# Antibody Fv variants against a DUF5071 domain-containing protein

Target, a DUF5071 domain-containing protein from Betaproteobacteria: MTSIVPSDKFDVAAAQRAAVADWDHLRPVATPLLAWVQDANWPVAAVLAPALASVGAPLAPFIDRILVGNDETWKYHLLEAVVARSPALIHLLRPVLERIAFDPTPSESAEEVDQVARSLLAQ

Starting Fv (heavy chain H: and light chain L:, each numbered sequentially; target residues take no prefix): VH: EVQLVQSGAEVKKPGASVKVSCKASGYTFTRRSMHWVRQAPGQGLEWIGGIFPGDGDTYYRRKFQGRVTMTADTSTSTVYMELSSLRSEDTAVYYCARARRPNFRWDVHLAYWGQGTLVTVSS VL: DVQVTQSPSSLSASVGDRVTITCRSSQSIKNSFGNDVLSWYLHKPGKAPQLLIYDASIRASGVPDRFSGSGSGTDFTLTISSLQPEDFATYYCLQGYKGVATFGQGTKVEIK

Here is the predicted structure of the unmutated complex.
């Protein structure tokens, strides 16, 4: 089977297949696809981030789990590249966005994730 | 909280070299690029180049290629810019400035700035 | 290399005036994420520059609401809706696309 999950950071072909897949094909692999947005320098992230933003609301539970985790750079890029482009995601994620914006952990503050969350809430 | 503290003013003769330091604190040093910008008397701001401390990758404006070297010391969270073959036109205030976005070294937005270092080149 | 032309080079204004400054790039500076990689800075003598706007239209943290950015592709505008005494300074745009950055030549905003 031809995978829609990139095998490495340069596997843009897989990212392009994911970008045109419907939600039924994306759902089983949503977490691995979101993991490819951990580093904005990765060529696959440039393809996947806009595609995942266009999916919108169905991603909310997957993104929420990442936002309650410990990878602040991952949070930063998901908020800026995916959540910012989806009003539905901003609405559905509002409780965790408010926690990050107004009660950030020390590492969230040090990595400026709270600034991104506040920017989203101001929209 | 984010602070960039630069080394003090320098007076140099033409043909010499100068090395300016920028000590960073308040964030994860290896995850954001550091850039150098100068302003000569009566002139505008001029971008010189940047470094990504995580892997030491550098990128310089073409006019400085061959005369500028940027390095990073992760043990002291300090970036250095060395400019060689100095001439009177290099008299300027030199700023370090940190990129806003983590791990995304290709988009240059300069969020935090050092206090500036005056370098005077006179015979 | 991307050229950046900023206008005007100077202007005189009074407190309360609406001020606009334009920046034009020689080519599109939209990255693969769809963001226009253009930022605006305020610079006063003896102080470090201050980031006002990034990605053409997003206000940096702590920057007053009177500052706004607009534009897309190659044409960009900084607007100060009601000039305050602390806003008399030199303003710069910066294109930062693909790792090579270029400042506009600056716009000095002077008290009339």

All structures and outcomes described here are computed predictions about the binding interface, not measurements.

## H:Pro102 to Ser and L:Tyr54 to Asn

With H:Pro102 changed to Ser and L:Tyr54 to Asn, computed binding goes down sharply. In the parent sequence, H:Pro102 in CDR-H3 rests against target Tyr76 and hydrogen bonds through its backbone to His77, while framework residue L:Tyr54 only grazes Glu80 and Ser119. The variant cannot be placed reliably on the target. Losing the rigid proline ring is the likelier cause, though the two effects are not separated.

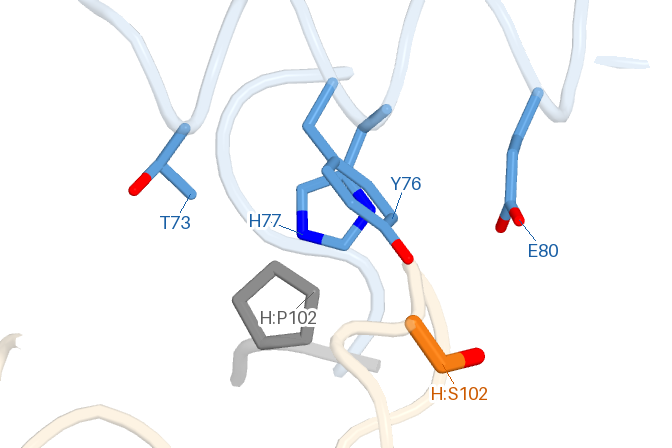
H:Pro102 to Ser overlaid on the parent pose, with the old side chain gray, the new one orange, and target Thr73, Tyr76, His77 and Glu80 blue. The close-ups each come from a single predicted structure, whose polar contacts are dashed; only those that persist from model to model count as bonds in the text.

## H:Arg98 to Ser and L:Phe33 to Ala

Changing H:Arg98 to Ser and L:Phe33 to Ala makes the Fv far less likely to bind, by the model. H:Arg98 in CDR-H3 forms a salt bridge with Glu112. L:Phe33 in CDR-L1 covers a patch of Ala40, Ala45, Ala46, Ala49 and Ala81, and its backbone hydrogen bonds to Arg85. No dependable pose emerges, plausibly because a charge pair and a broad hydrophobic contact go together.

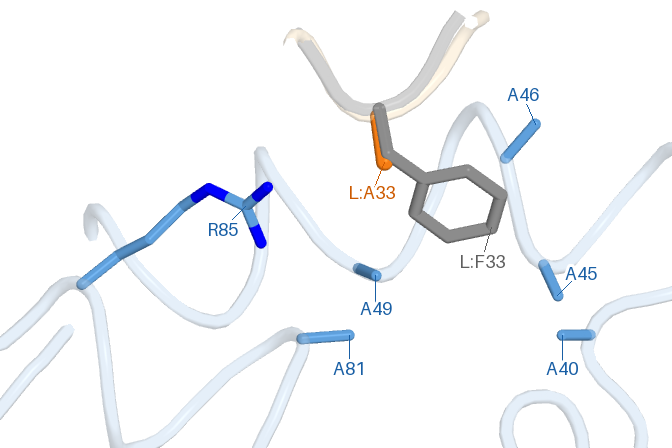
L:Phe33 to Ala overlaid on the parent pose, beside the target alanines and Arg85.

## H:Arg31 to His and L:Ser32 to Pro

The variant with H:Arg31 to His and L:Ser32 to Pro comes out ahead in the prediction and becomes the parent sequence. In CDR-H1, H:Arg31 hardly reaches Thr73, whereas histidine lies against Glu111 and hydrogen bonds to it. In CDR-L1, proline turns a glancing contact with Ala46 into nonpolar packing. H:Trp106 also settles against Asn41. Either substitution, or both, could account for the gain.

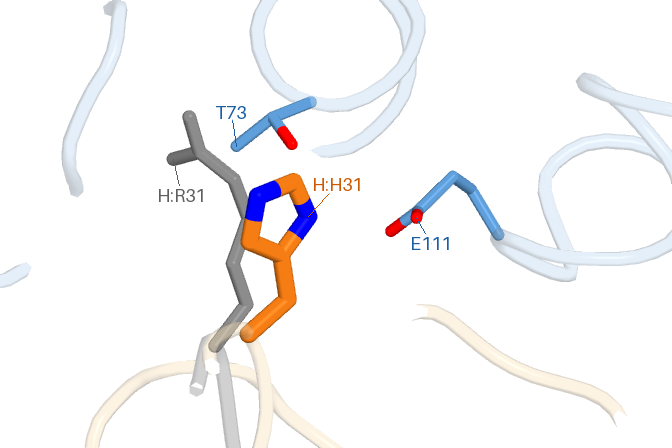
H:Arg31 to His, with target Thr73 and Glu111.

## H:Pro102 to Leu and H:Trp106 to Tyr

Substituting H:Pro102 to Leu and H:Trp106 to Tyr sends computed binding far down. In the parent, the proline fits against Tyr76 and His77, and the tryptophan, also in CDR-H3, against Asn41. The variant has no trustworthy pose. Leucine is nonpolar but lacks proline's backbone constraint, so loop shape may be at issue, although the smaller ring at H:106 could contribute.

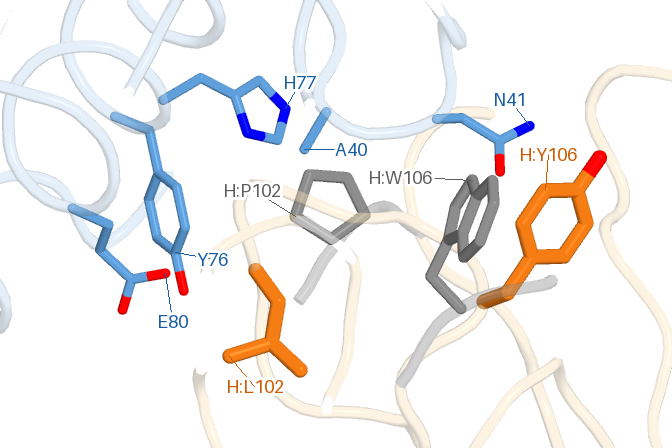
H:Pro102 to Leu and H:Trp106 to Tyr overlaid on the parent pose, near target Asn41, Tyr76 and His77.

## H:Arg105 to Thr

H:Arg105 to Thr leaves computed binding about level, and the parent sequence keeps arginine. Both residues contact Asn41 from CDR-H3, and threonine adds side-chain and backbone hydrogen bonds to it. However, H:Trp106 loses its packing against the same asparagine, which may cancel the benefit.

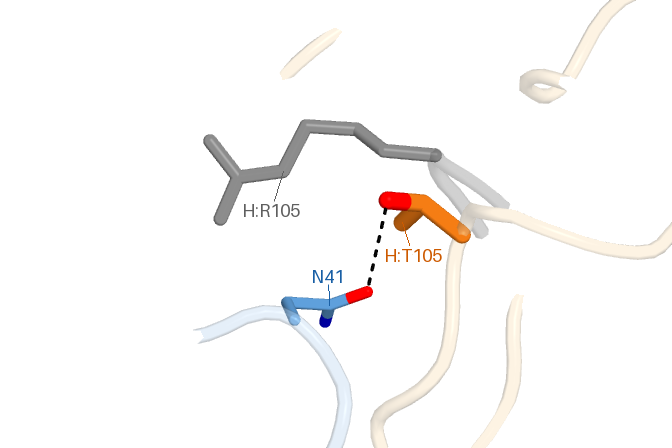
H:Arg105 to Thr, with target Asn41.

## L:Phe33 to Tyr

With L:Phe33 to Tyr alone, computed binding goes up greatly, and the substitution joins the parent sequence. The ring still covers all five alanines, and the backbone still bonds to Arg85. The added hydroxyl hydrogen bonds to the backbone of Ala40, probably anchoring the ring on a patch whose side chains offer no polar partner. Elsewhere, H:Arg101 gains packing against Glu80, while H:Trp106 loses its packing against Asn41.

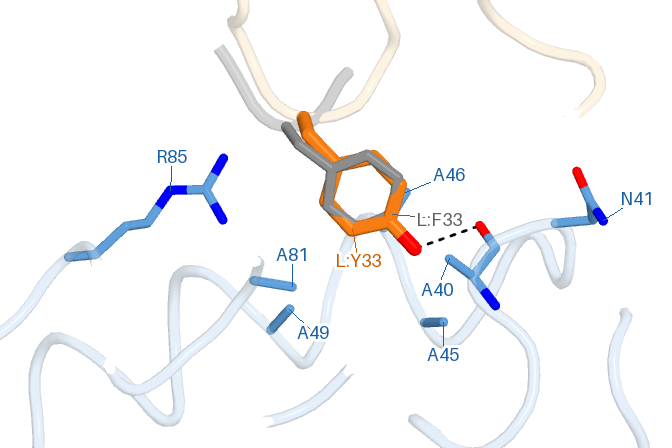
L:Phe33 to Tyr, with target Ala40, the neighboring alanines, Asn41 and Arg85.

## H:Arg101 to Tyr and L:Tyr33 to Glu

Combining H:Arg101 to Tyr with L:Tyr33 to Glu puts the variant far behind in the prediction. Tyrosine cannot reproduce the salt bridge from H:Arg101 in CDR-H3 to Glu80, and glutamate brings a charge to the alanine patch in place of an aromatic ring. Both look unfavorable, but the pose is too uncertain to show new contacts.

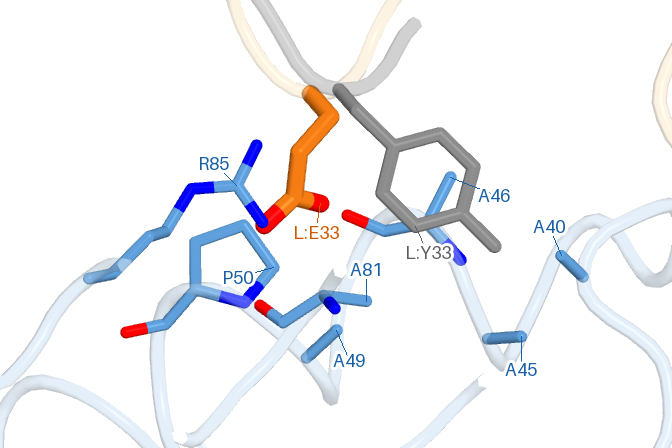
L:Tyr33 to Glu overlaid on the parent pose, among the target alanines, Pro50 and Arg85.

## H:Arg100 to His and H:Pro102 to His

An Fv carrying H:Arg100 to His and H:Pro102 to His is much less likely to bind, by the model. The parent uses these CDR-H3 residues for another salt bridge to Glu80 and for packing against Tyr76 and His77, respectively. No convincing pose is found, and this pair alone cannot show which loss matters more.

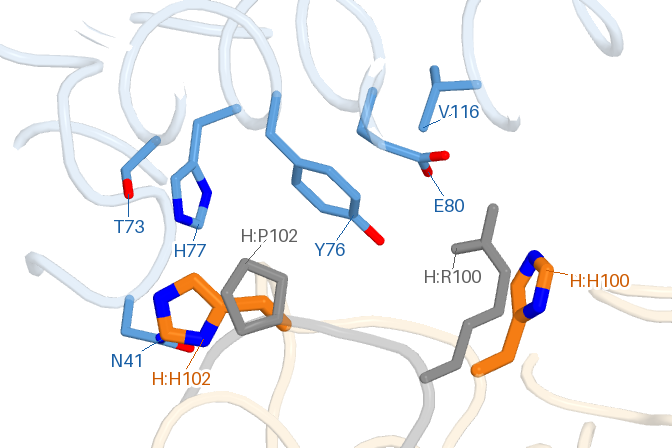
H:Arg100 to His and H:Pro102 to His, near target Thr73, Tyr76, His77 and Glu80.

## H:Pro102 to Arg

On its own, H:Pro102 to Arg drives computed binding steeply down. A long, charged side chain replaces the compact ring against Tyr76 and His77, and the Fv no longer has a well-defined placement. Serine, leucine and histidine here also accompany large losses, suggesting that the site depends on proline's shape and rigidity.

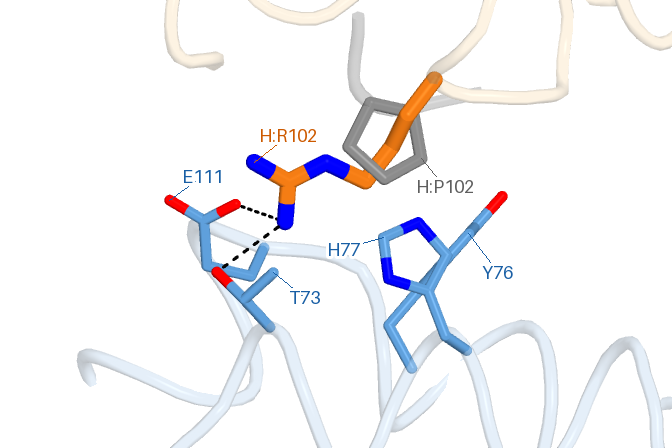
H:Pro102 to Arg, with target Thr73, Tyr76, His77 and Glu111.

## H:Arg101 to Tyr and H:Tyr112 to Ser

Together, H:Arg101 to Tyr and H:Tyr112 to Ser come out far behind in the prediction. They remove the side chains that form a salt bridge with Glu80 and, from the end of CDR-H3, a hydrogen bond with Gln115. The resulting pose is unreliable. Both variants with H:Tyr101 fare badly, hinting that the charge matters, but each carries a second substitution.

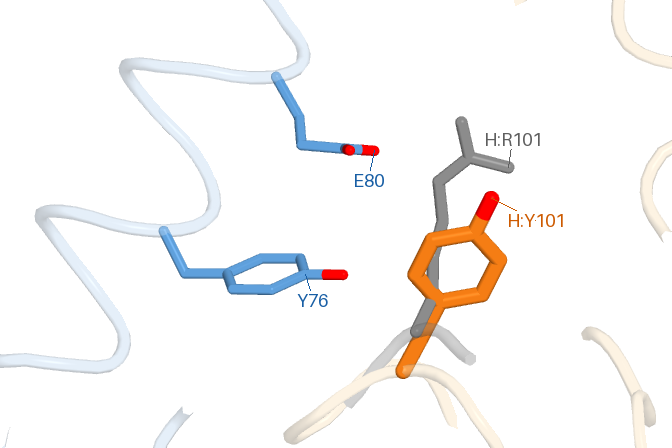
H:Arg101 to Tyr, with target Tyr76 and Glu80.

## H:Arg100 to His and L:Tyr33 to Phe

When H:Arg100 to His is paired with L:Tyr33 to Phe, computed binding goes down a long way. Histidine gives up the Glu80 salt bridge and only brushes Tyr76, Glu80 and Glu112. Phenylalanine keeps the alanine packing but loses the hydrogen bond to Ala40, and H:Pro102 stops packing against His77. Reversing the favorable tyrosine substitution could explain much of the drop.

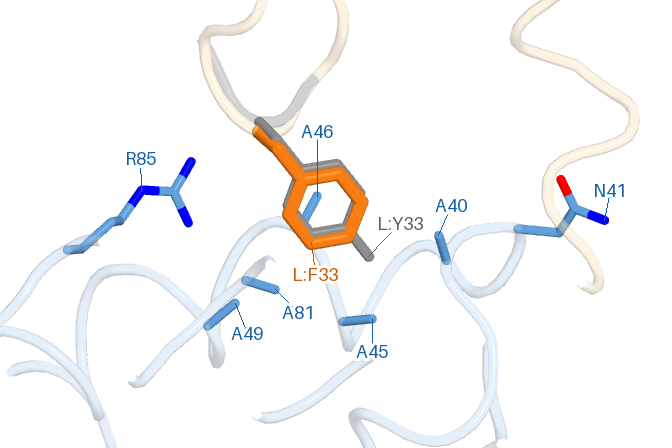
L:Tyr33 to Phe, with the target alanines, Asn41 and Arg85.

## H:Ser33 to Trp and H:Arg100 to His

H:Ser33 to Trp with H:Arg100 to His gives a variant that is more likely to bind, by the model, and both enter the parent sequence. Neither serine nor tryptophan at H:33 in CDR-H1 makes a consistent target contact. Histidine again loses the Glu80 salt bridge, merely skimming Tyr76 and Glu112, so the substituted residues' own contacts do not explain the gain.

Elsewhere, hydrogen bonds appear between the H:Thr28 and Ala110 backbones, from H:His31 to Thr73 and from H:Asn103 to Asn41. H:Arg32 loses its salt bridge with Glu111, and H:Tyr112 its bond to Gln115. The pair may act indirectly by adjusting how the loops sit.

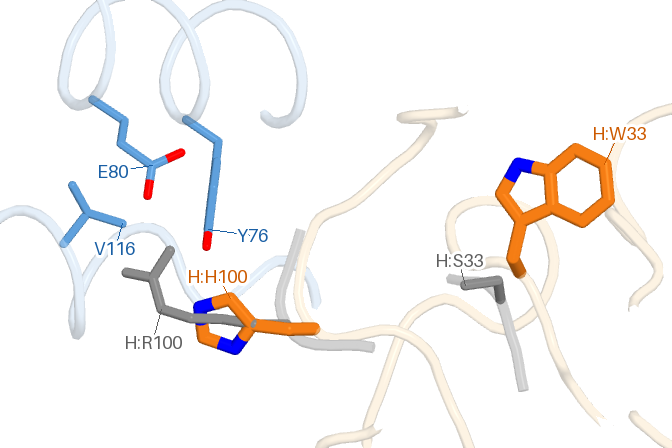
H:Ser33 to Trp and H:Arg100 to His, with target Tyr76, Glu80 and Val116.

## H:Arg32 to Ile and L:Pro32 to Met

Changing H:Arg32 to Ile and L:Pro32 to Met brings computed binding down heavily. In the current parent, H:Arg32 in CDR-H1 bonds to the Glu111 backbone and forms a salt bridge with Glu112, while L:Pro32 has only marginal contact with Ala46. Isoleucine's side chain can supply neither polar interaction, making it the likelier cause, though there is no reliable pose to inspect.

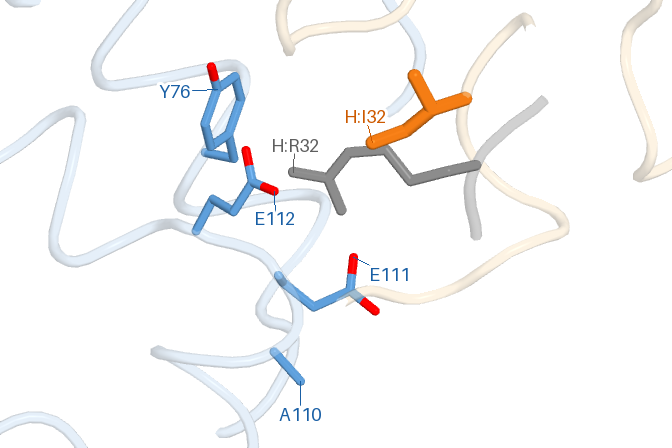
H:Arg32 to Ile, with target Tyr76, Ala110, Glu111 and Glu112.

## H:Gly26 to Ile and H:Arg98 to Ser

The variant with H:Gly26 to Ile and H:Arg98 to Ser falls far behind in the prediction and lacks a settled pose. Serine cannot keep the salt bridge to Glu112. H:Gly26 scarcely meets Ala110, but a branched residue in its place might also strain CDR-H1.

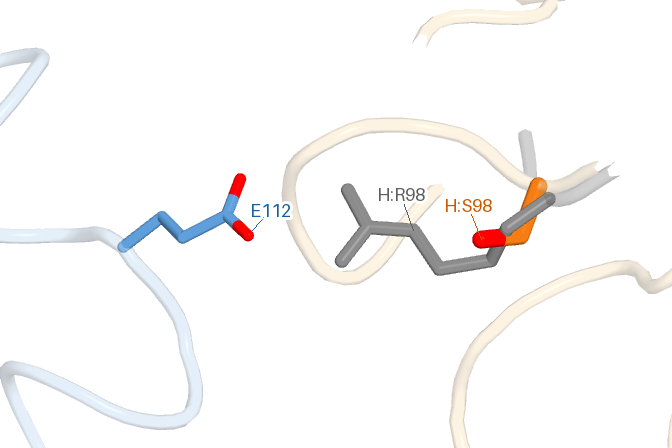
H:Arg98 to Ser overlaid on the parent pose, with target Glu112.

## H:Arg98 to Asn and H:Asn103 to Gln

With H:Arg98 to Asn and H:Asn103 to Gln, the Fv is far less likely to bind, by the model, and its placement is uncertain. Neutral asparagine removes the charge pairing with Glu112. H:Asn103 in CDR-H3 bonds to Asn41 through both backbone and side chain, an arrangement the longer glutamine may disturb.

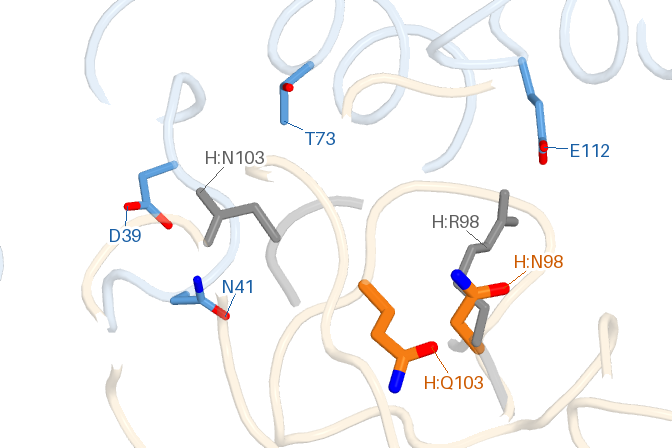
H:Arg98 to Asn and H:Asn103 to Gln, with target Asp39, Asn41, Thr73 and Glu112.

## The final sequence and what the predictions favor

The best design carries H:Arg31 to His, H:Ser33 to Trp, H:Arg100 to His, L:Ser32 to Pro and L:Phe33 to Tyr. It comes out far ahead of the start in the prediction, with a confidently modelled interface.

Final Fv: VH: EVQLVQSGAEVKKPGASVKVSCKASGYTFTHRWMHWVRQAPGQGLEWIGGIFPGDGDTYYRRKFQGRVTMTADTSTSTVYMELSSLRSEDTAVYYCARAHRPNFRWDVHLAYWGQGTLVTVSS VL: DVQVTQSPSSLSASVGDRVTITCRSSQSIKNPYGNDVLSWYLHKPGKAPQLLIYDASIRASGVPDRFSGSGSGTDFTLTISSLQPEDFATYYCLQGYKGVATFGQGTKVEIK

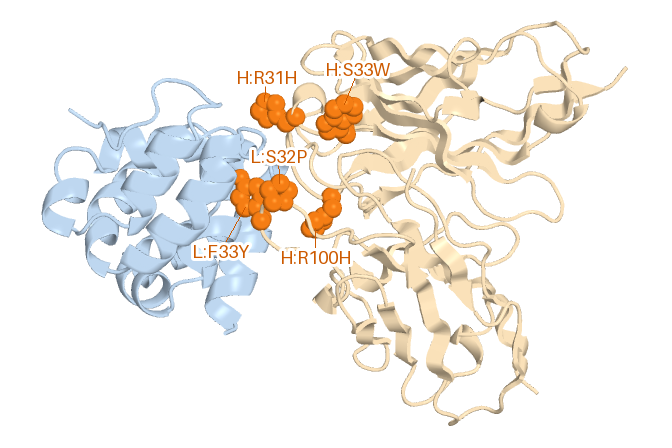
The final complex, with the target pale blue, the Fv pale orange and side chains that differ from the start as orange spheres.

The predictions most clearly favor tyrosine at L:33, covering the alanine patch while bonding to the Ala40 backbone, and proline at H:102, against Tyr76 and His77. Single substitutions support both.

Paired substitutions suggest keeping arginines facing the target's glutamates: H:Arg32 and H:Arg98 at Glu112, and H:Arg101 at Glu80. The favored design also has hydrogen-bonding side chains at H:His31, for Thr73 and Glu111, and at H:Asn103, for Asn41. Some arginines are dispensable, since H:105 tolerates threonine and H:100 accepts histidine alongside H:Trp33.

The predictions argue against replacing H:Pro102 and, less directly, against putting a small or charged residue on the alanine patch or removing the positive charge at H:32, H:98 or H:101.